The target was a DUF4362 domain-containing protein from Clostridiaceae.

Target sequence: MNNEKPHEYLALRDTGYMTINSVIDSSGIVDNDIPIRDFFENIDLNYPSKIIIEKYTLEGEPSFKIIEFNGKKIKYIYDLSKTIDKTIKTYKGNNYKIRHESNSIYYDLYNNNKFVINMIYYQIKKI

Starting nanobody, numbered sequentially along its chain: QVQLVETGGGLVQAGGSLRLSCAASGRTFSIYNIAWFRQAPGTEREFVALIKKDGSTNYADSVKGRFVISRDNDKNMAYLQMNSLKSEDTAIYYCGAIRSRLAGNSDSDVLYTYWGQGTQVTVSS

Every structure and binding outcome here was computed, and none was measured.

## Candidate 1

For this binder, R101V/Y114R was predicted to hinder binding severely. Both positions lay in CDR3. R101 had formed a salt bridge with target D44 and hydrogen bonds to N95 and Y96, while Y114 had hydrogen-bonded to target R37 and E41. Valine offered no charge or polar tip, and the new arginine may have repelled R37. No reliable complex emerged, so the starting design remained the running best.

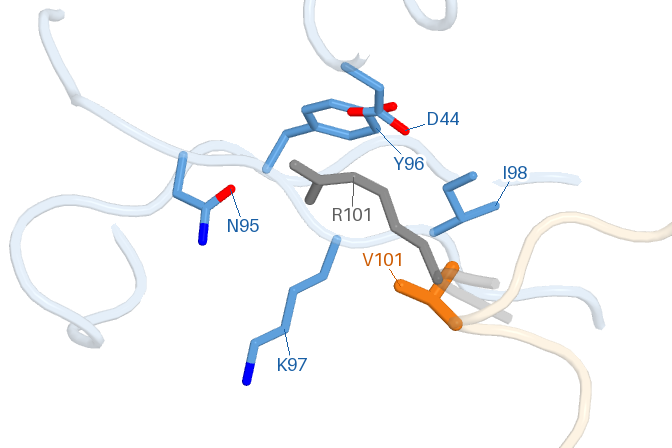
R101V laid onto the earlier pose near target D44, N95 and Y96, with the old side chain gray, the new one orange and target residues blue. In every panel, a dashed line is a polar contact in that particular model; the description keeps to bonds found in a majority of the models.

## Candidate 2

When Y32F/R101T was introduced, the computed verdict was major impairment. In CDR1, phenylalanine kept the ring that had rested against target E41 but lacked the hydroxyl that had bonded to it. Threonine at 101 was short and neutral, unable to replace the salt bridge to D44. The binder's placement became uncertain, and either loss could have been responsible.

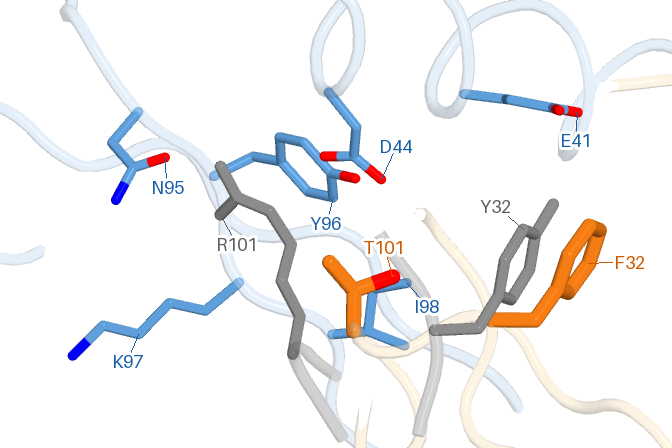
Y32F and R101T with target E41, D44 and N95 through I98.

## Candidate 3

Predicted affinity following I31H/R101F turned out far lower, with no dependable pose. I31, in CDR1, had nestled against E41, D44 and L45 on the target's helix, where a polar histidine ring may have fitted poorly. Phenylalanine at 101 supplied bulk without arginine's charge or hydrogen bonds.

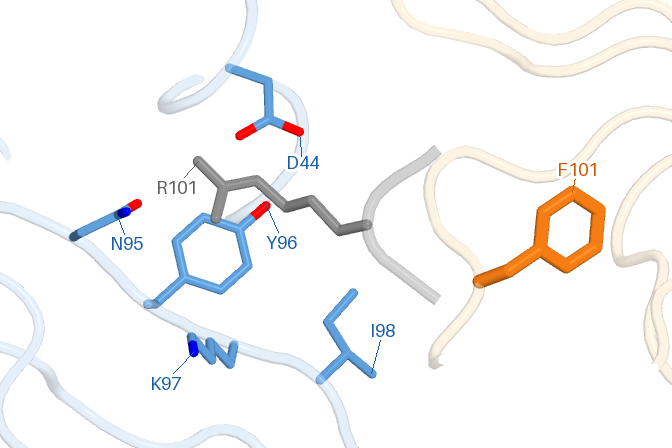
R101F laid onto the earlier pose beside target D44 and N95 through I98.

## Candidate 4

Y32S/L102I greatly hindered modelled binding and left the complex unresolved. Serine kept a hydroxyl at 32, but probably could not reach target E41 as tyrosine had. In CDR3, L102 had leaned on I98 in a target strand. Isoleucine was equally hydrophobic but branched closer to the backbone, which may have disturbed that fit.

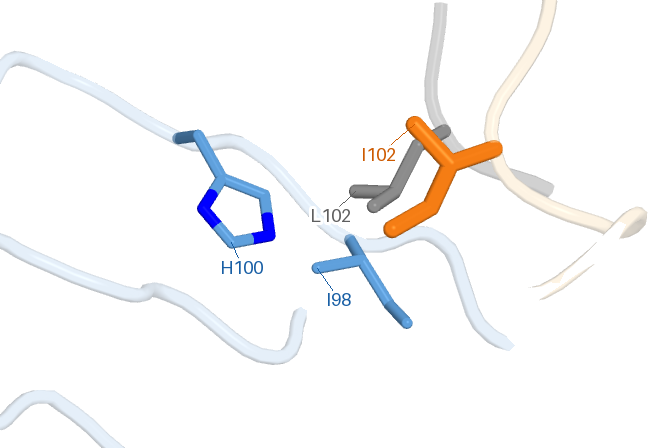
L102I with target I98 and H100.

## Candidate 5

With L111R/Y114W, the prediction was severe impairment. L111, in CDR3, had only grazed target H100, and arginine brought a long, charged side chain to that spot. Tryptophan enlarged the ring at 114 and removed the hydroxyl suited to bonding with target R37 and E41. No trustworthy pose remained to separate these effects.

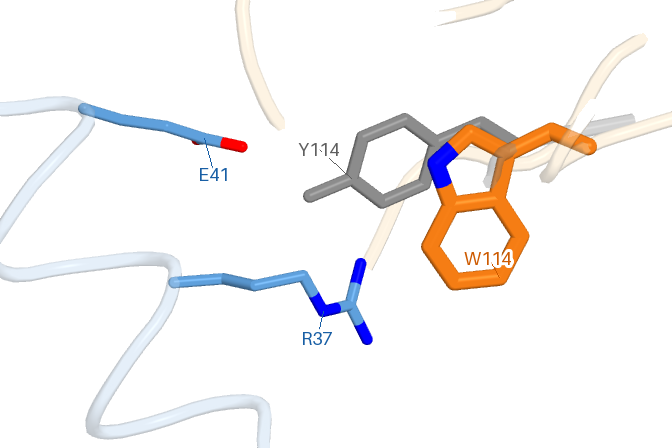
Y114W with target R37 and E41.

## Candidate 6

Computed affinity after I31V/Y114F came out much lower, and the binder found no convincing position. Both substitutions were conservative: valine removed one carbon from the side chain touching target E41, D44 and L45, and phenylalanine removed only the hydroxyl at 114. The result suggested that close packing at 31, hydrogen bonding at 114, or both mattered.

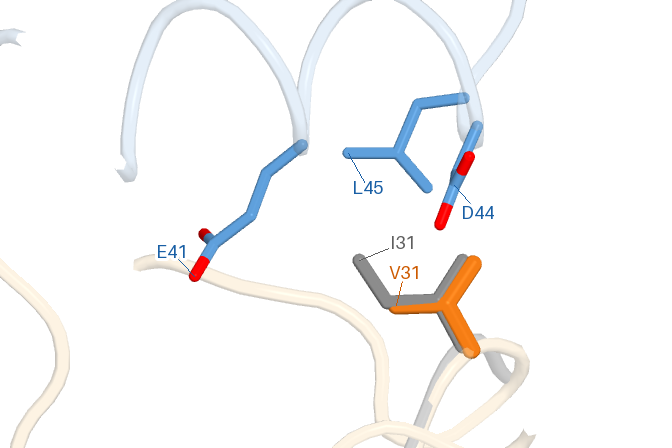
I31V laid onto the earlier pose against target E41, D44 and L45.

## Candidate 7

For this nanobody, R27K/R101H was expected to harm binding badly. R27, in CDR1, had made a salt bridge with target E41 and hydrogen bonds to N42 and the D38 backbone. Lysine preserved the charge with fewer ways to share hydrogen bonds. Histidine at 101, shorter and usually neutral, seemed a weak partner for target D44. The modelled arrangement was unreliable.

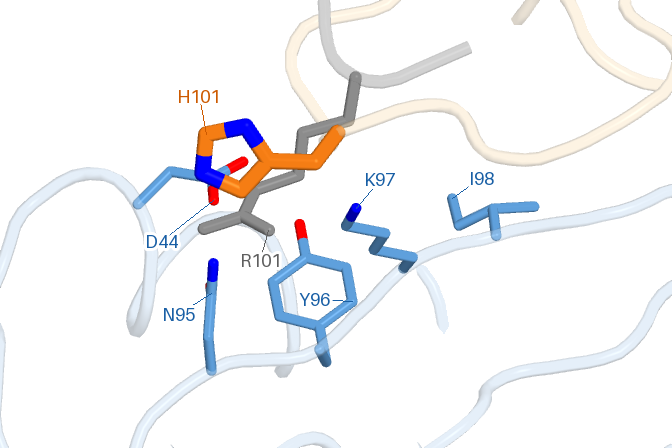
R101H with target D44 and N95 through I98.

## Candidate 8

Once I31T/R99K was introduced, the modelled verdict was a large impairment, without a credible complex. Threonine put a smaller, polar group beside target L45. R99, in CDR3, had paired with target D44, touched E41 and hydrogen-bonded to Y96. Lysine stayed positive, but its single amino group may not have served all those partners.

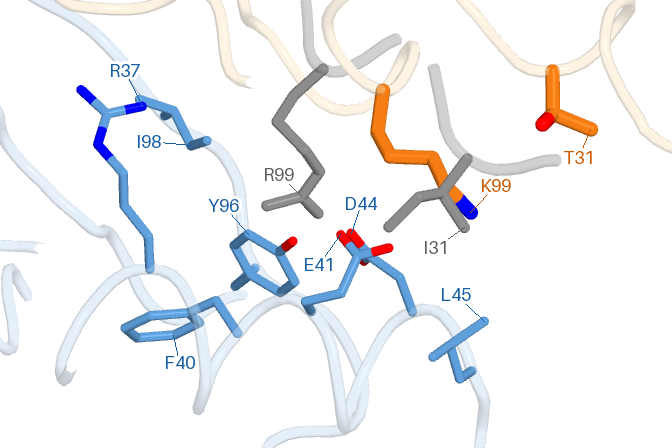
I31T and R99K among target residues including E41, D44, L45 and Y96.

## Candidate 9

Predicted affinity following R27Y/I31P fell sharply. Tyrosine could not reproduce R27's salt bridge to target E41. Proline replaced the side chain that had lain against the target's helix and may also have distorted CDR1. No pose was convincing, and the starting design was still the running best.

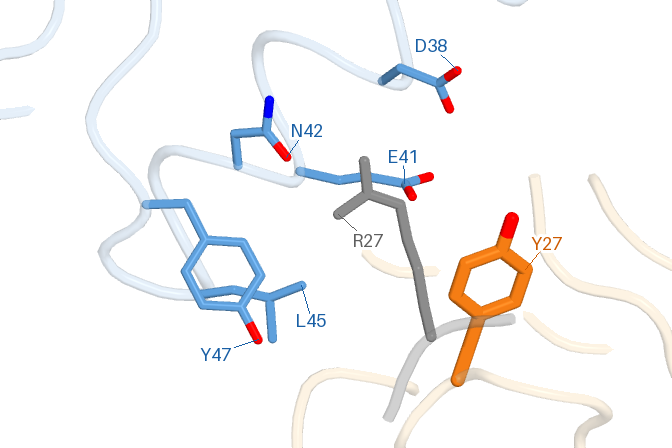
R27Y laid onto the earlier pose near target D38, E41, N42 and L45.

## Candidate 10

For this binder, A103V/T113D was predicted to help binding. In CDR3, A103 had made no lasting contact, whereas V103 packed against target K97 and formed a backbone-to-backbone hydrogen bond with I98. Valine favors extended conformations, which may have suited pairing with that strand. T113 had merely touched target R37, and D113 added a salt bridge to it.

Nearby, binder Y32 gained a hydrogen bond to R37. Binder R99 left E41, D44 and Y96 to sit against I98 and near the like-charged R37. Neither substitution could be credited alone, and both were carried into the new running best.

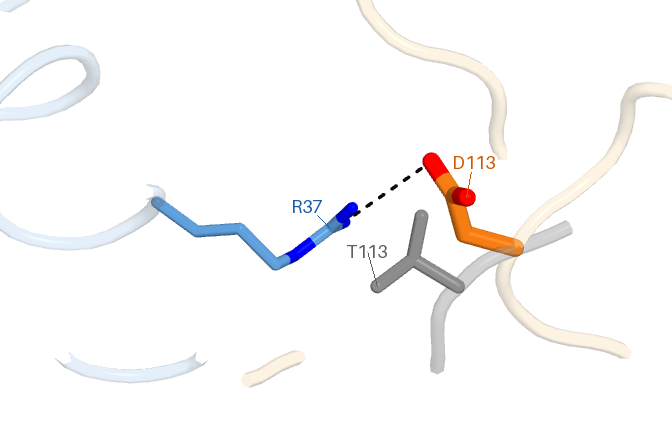
T113D with target R37.

## Candidate 11

When K53R/R101K was added, the computed verdict was improvement. K53, in CDR2, had scarcely reached target D44, while the longer arginine hydrogen-bonded to its backbone. K101 preserved what R101 had been doing in the running best: the D44 salt bridge, the N95 hydrogen bond, packing against Y96 and I98, and a backbone bond to I98.

Binder T28 lost its contact with E41. The new bond at 53 was a plausible source of the gain, though it was not isolated. This candidate became the running best.

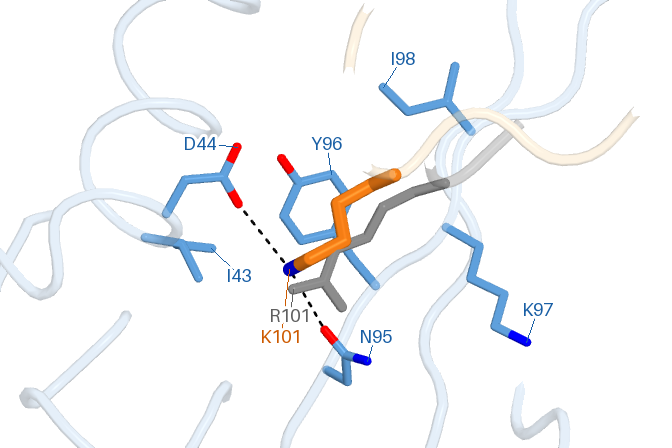
R101K with target D44 and N95 through I98.

## Candidate 12

Modelled affinity following R27Q/K101F turned out far lower, and the pose lost its definition. By then, binder R27 had no persistent target contact. Suspicion therefore fell mainly on phenylalanine at 101, which could neither pair with target D44 nor hydrogen-bond to N95.

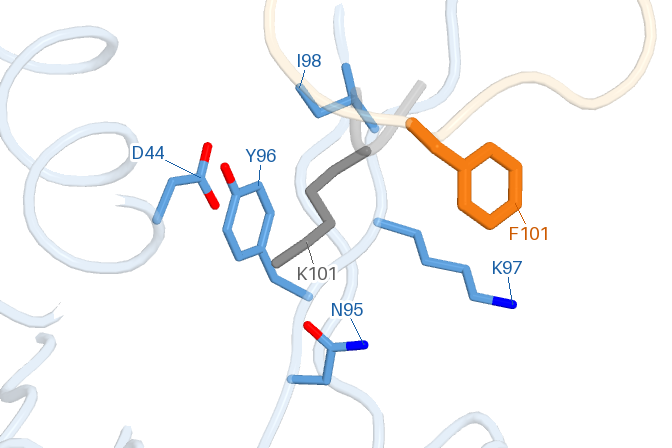
K101F laid onto the earlier pose beside target D44 and N95 through I98.

## Candidate 13

Y32E/R99D was predicted to hinder binding heavily, leaving no reliable complex. Y32 had bonded to target R37 and E41, and glutamate there risked repelling E41. Aspartate at 99 might have relieved the like-charge encounter with R37, but was probably too short to retain arginine's packing against I98 and hydrogen bond to target Y107.

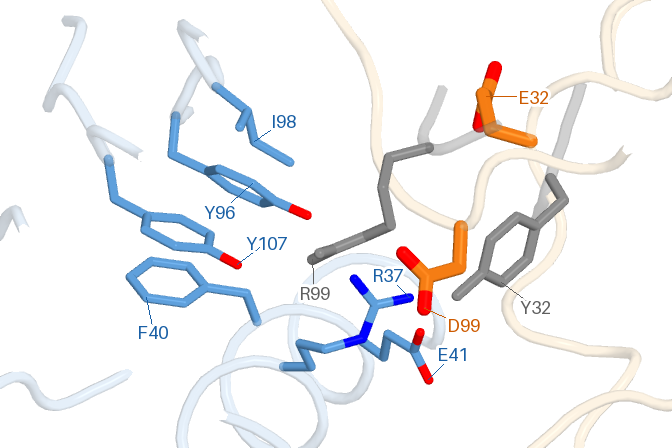
Y32E and R99D laid onto the earlier pose near target R37, E41, I98 and Y107.

## Candidate 14

With I31Q/K101W, the computed verdict was severe impairment. Glutamine placed a polar amide where isoleucine had packed against the target's helix. Tryptophan exchanged the flexible, positive partner of target D44 for a broad, neutral ring. Either could explain why no dependable pose was found.

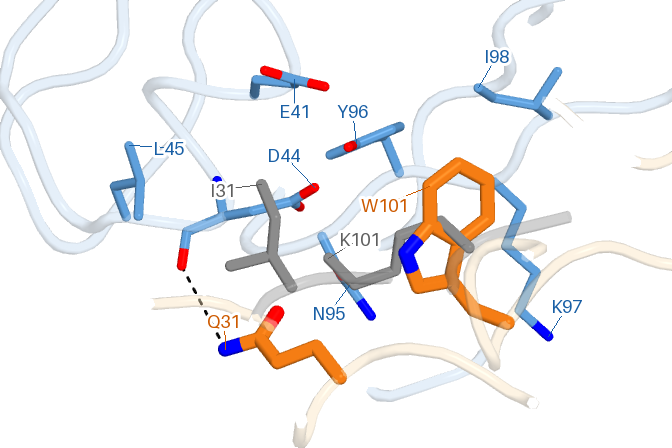
I31Q and K101W with target E41, D44, L45 and N95 through I98.

## Candidate 15

Predicted affinity after R53I/Y114K was much lower. Isoleucine lost the hydrogen bond from 53 to the target's D44 backbone, and lysine lost the one from 114 to R37, whose positive charge it shared. Neither new side chain held a steady contact. Binder R99 returned to D44 and Y96, giving up its packing on R37 and its bond to Y107, but this evidently did not compensate. The running best stayed unchanged.

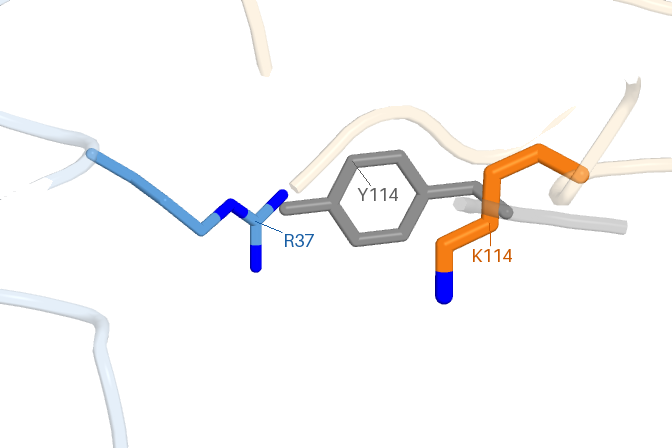
Y114K with target R37.

## Candidate 16

For this binder, S30R/N105G was predicted to help binding. In CDR1, S30 had made no steady contact, and arginine only brushed target L45. Position 105, in CDR3, lacked a stable contact both before and after. The contacts did not explain the gain, though glycine may have eased the loop's shape. Both substitutions were kept.

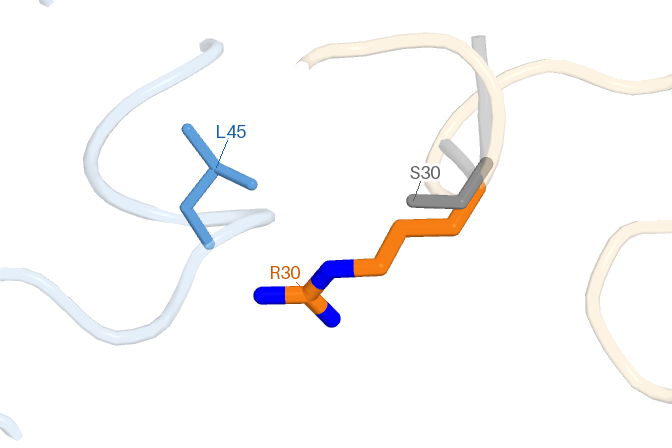
S30R with target L45.

## What the predictions favored

The best design overall carried S30R/K53R/R101K/A103V/N105G/T113D. It had a confidently modelled interface and was predicted to bind far better than the starting nanobody.

Final sequence: QVQLVETGGGLVQAGGSLRLSCAASGRTFRIYNIAWFRQAPGTEREFVALIKRDGSTNYADSVKGRFVISRDNDKNMAYLQMNSLKSEDTAIYYCGAIRSKLVGGSDSDVLYDYWGQGTQVTVSS

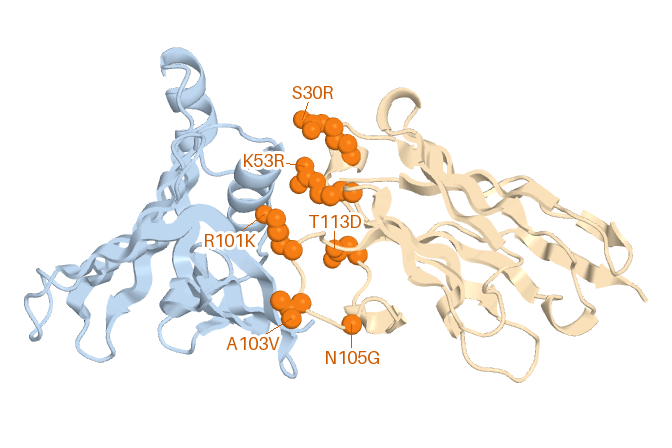
The whole final complex, with the target pale blue, the binder pale orange and side chains differing from the start as orange spheres.

The predictions favored a binder spanning the target's helix at R37 through L45 and its strand at N95 through H100. Facing the helix, they favored hydrophobic I31 against E41, D44 and L45, the hydroxyl-bearing ring of Y32 at R37 and E41, arginine at 53 reaching the D44 backbone, and an acid at 113 opposite R37.

Binder position 101 linked helix and strand, and a long, positive side chain, arginine or lysine, suited its pairing with D44. Along the strand, hydrophobic L102, V103 and L111 met target I98, K97 and H100 respectively, while 101 and 103 made backbone hydrogen bonds with I98. Binder R99 also packed against I98 and bonded to target Y107.

The predictions argued against short or aromatic residues at 101, and against replacing I31, Y32, R99 or Y114, although Y114 was not among the final design's steady contacts. Because every substitution came with a partner, these preferences remained inferences about individual positions.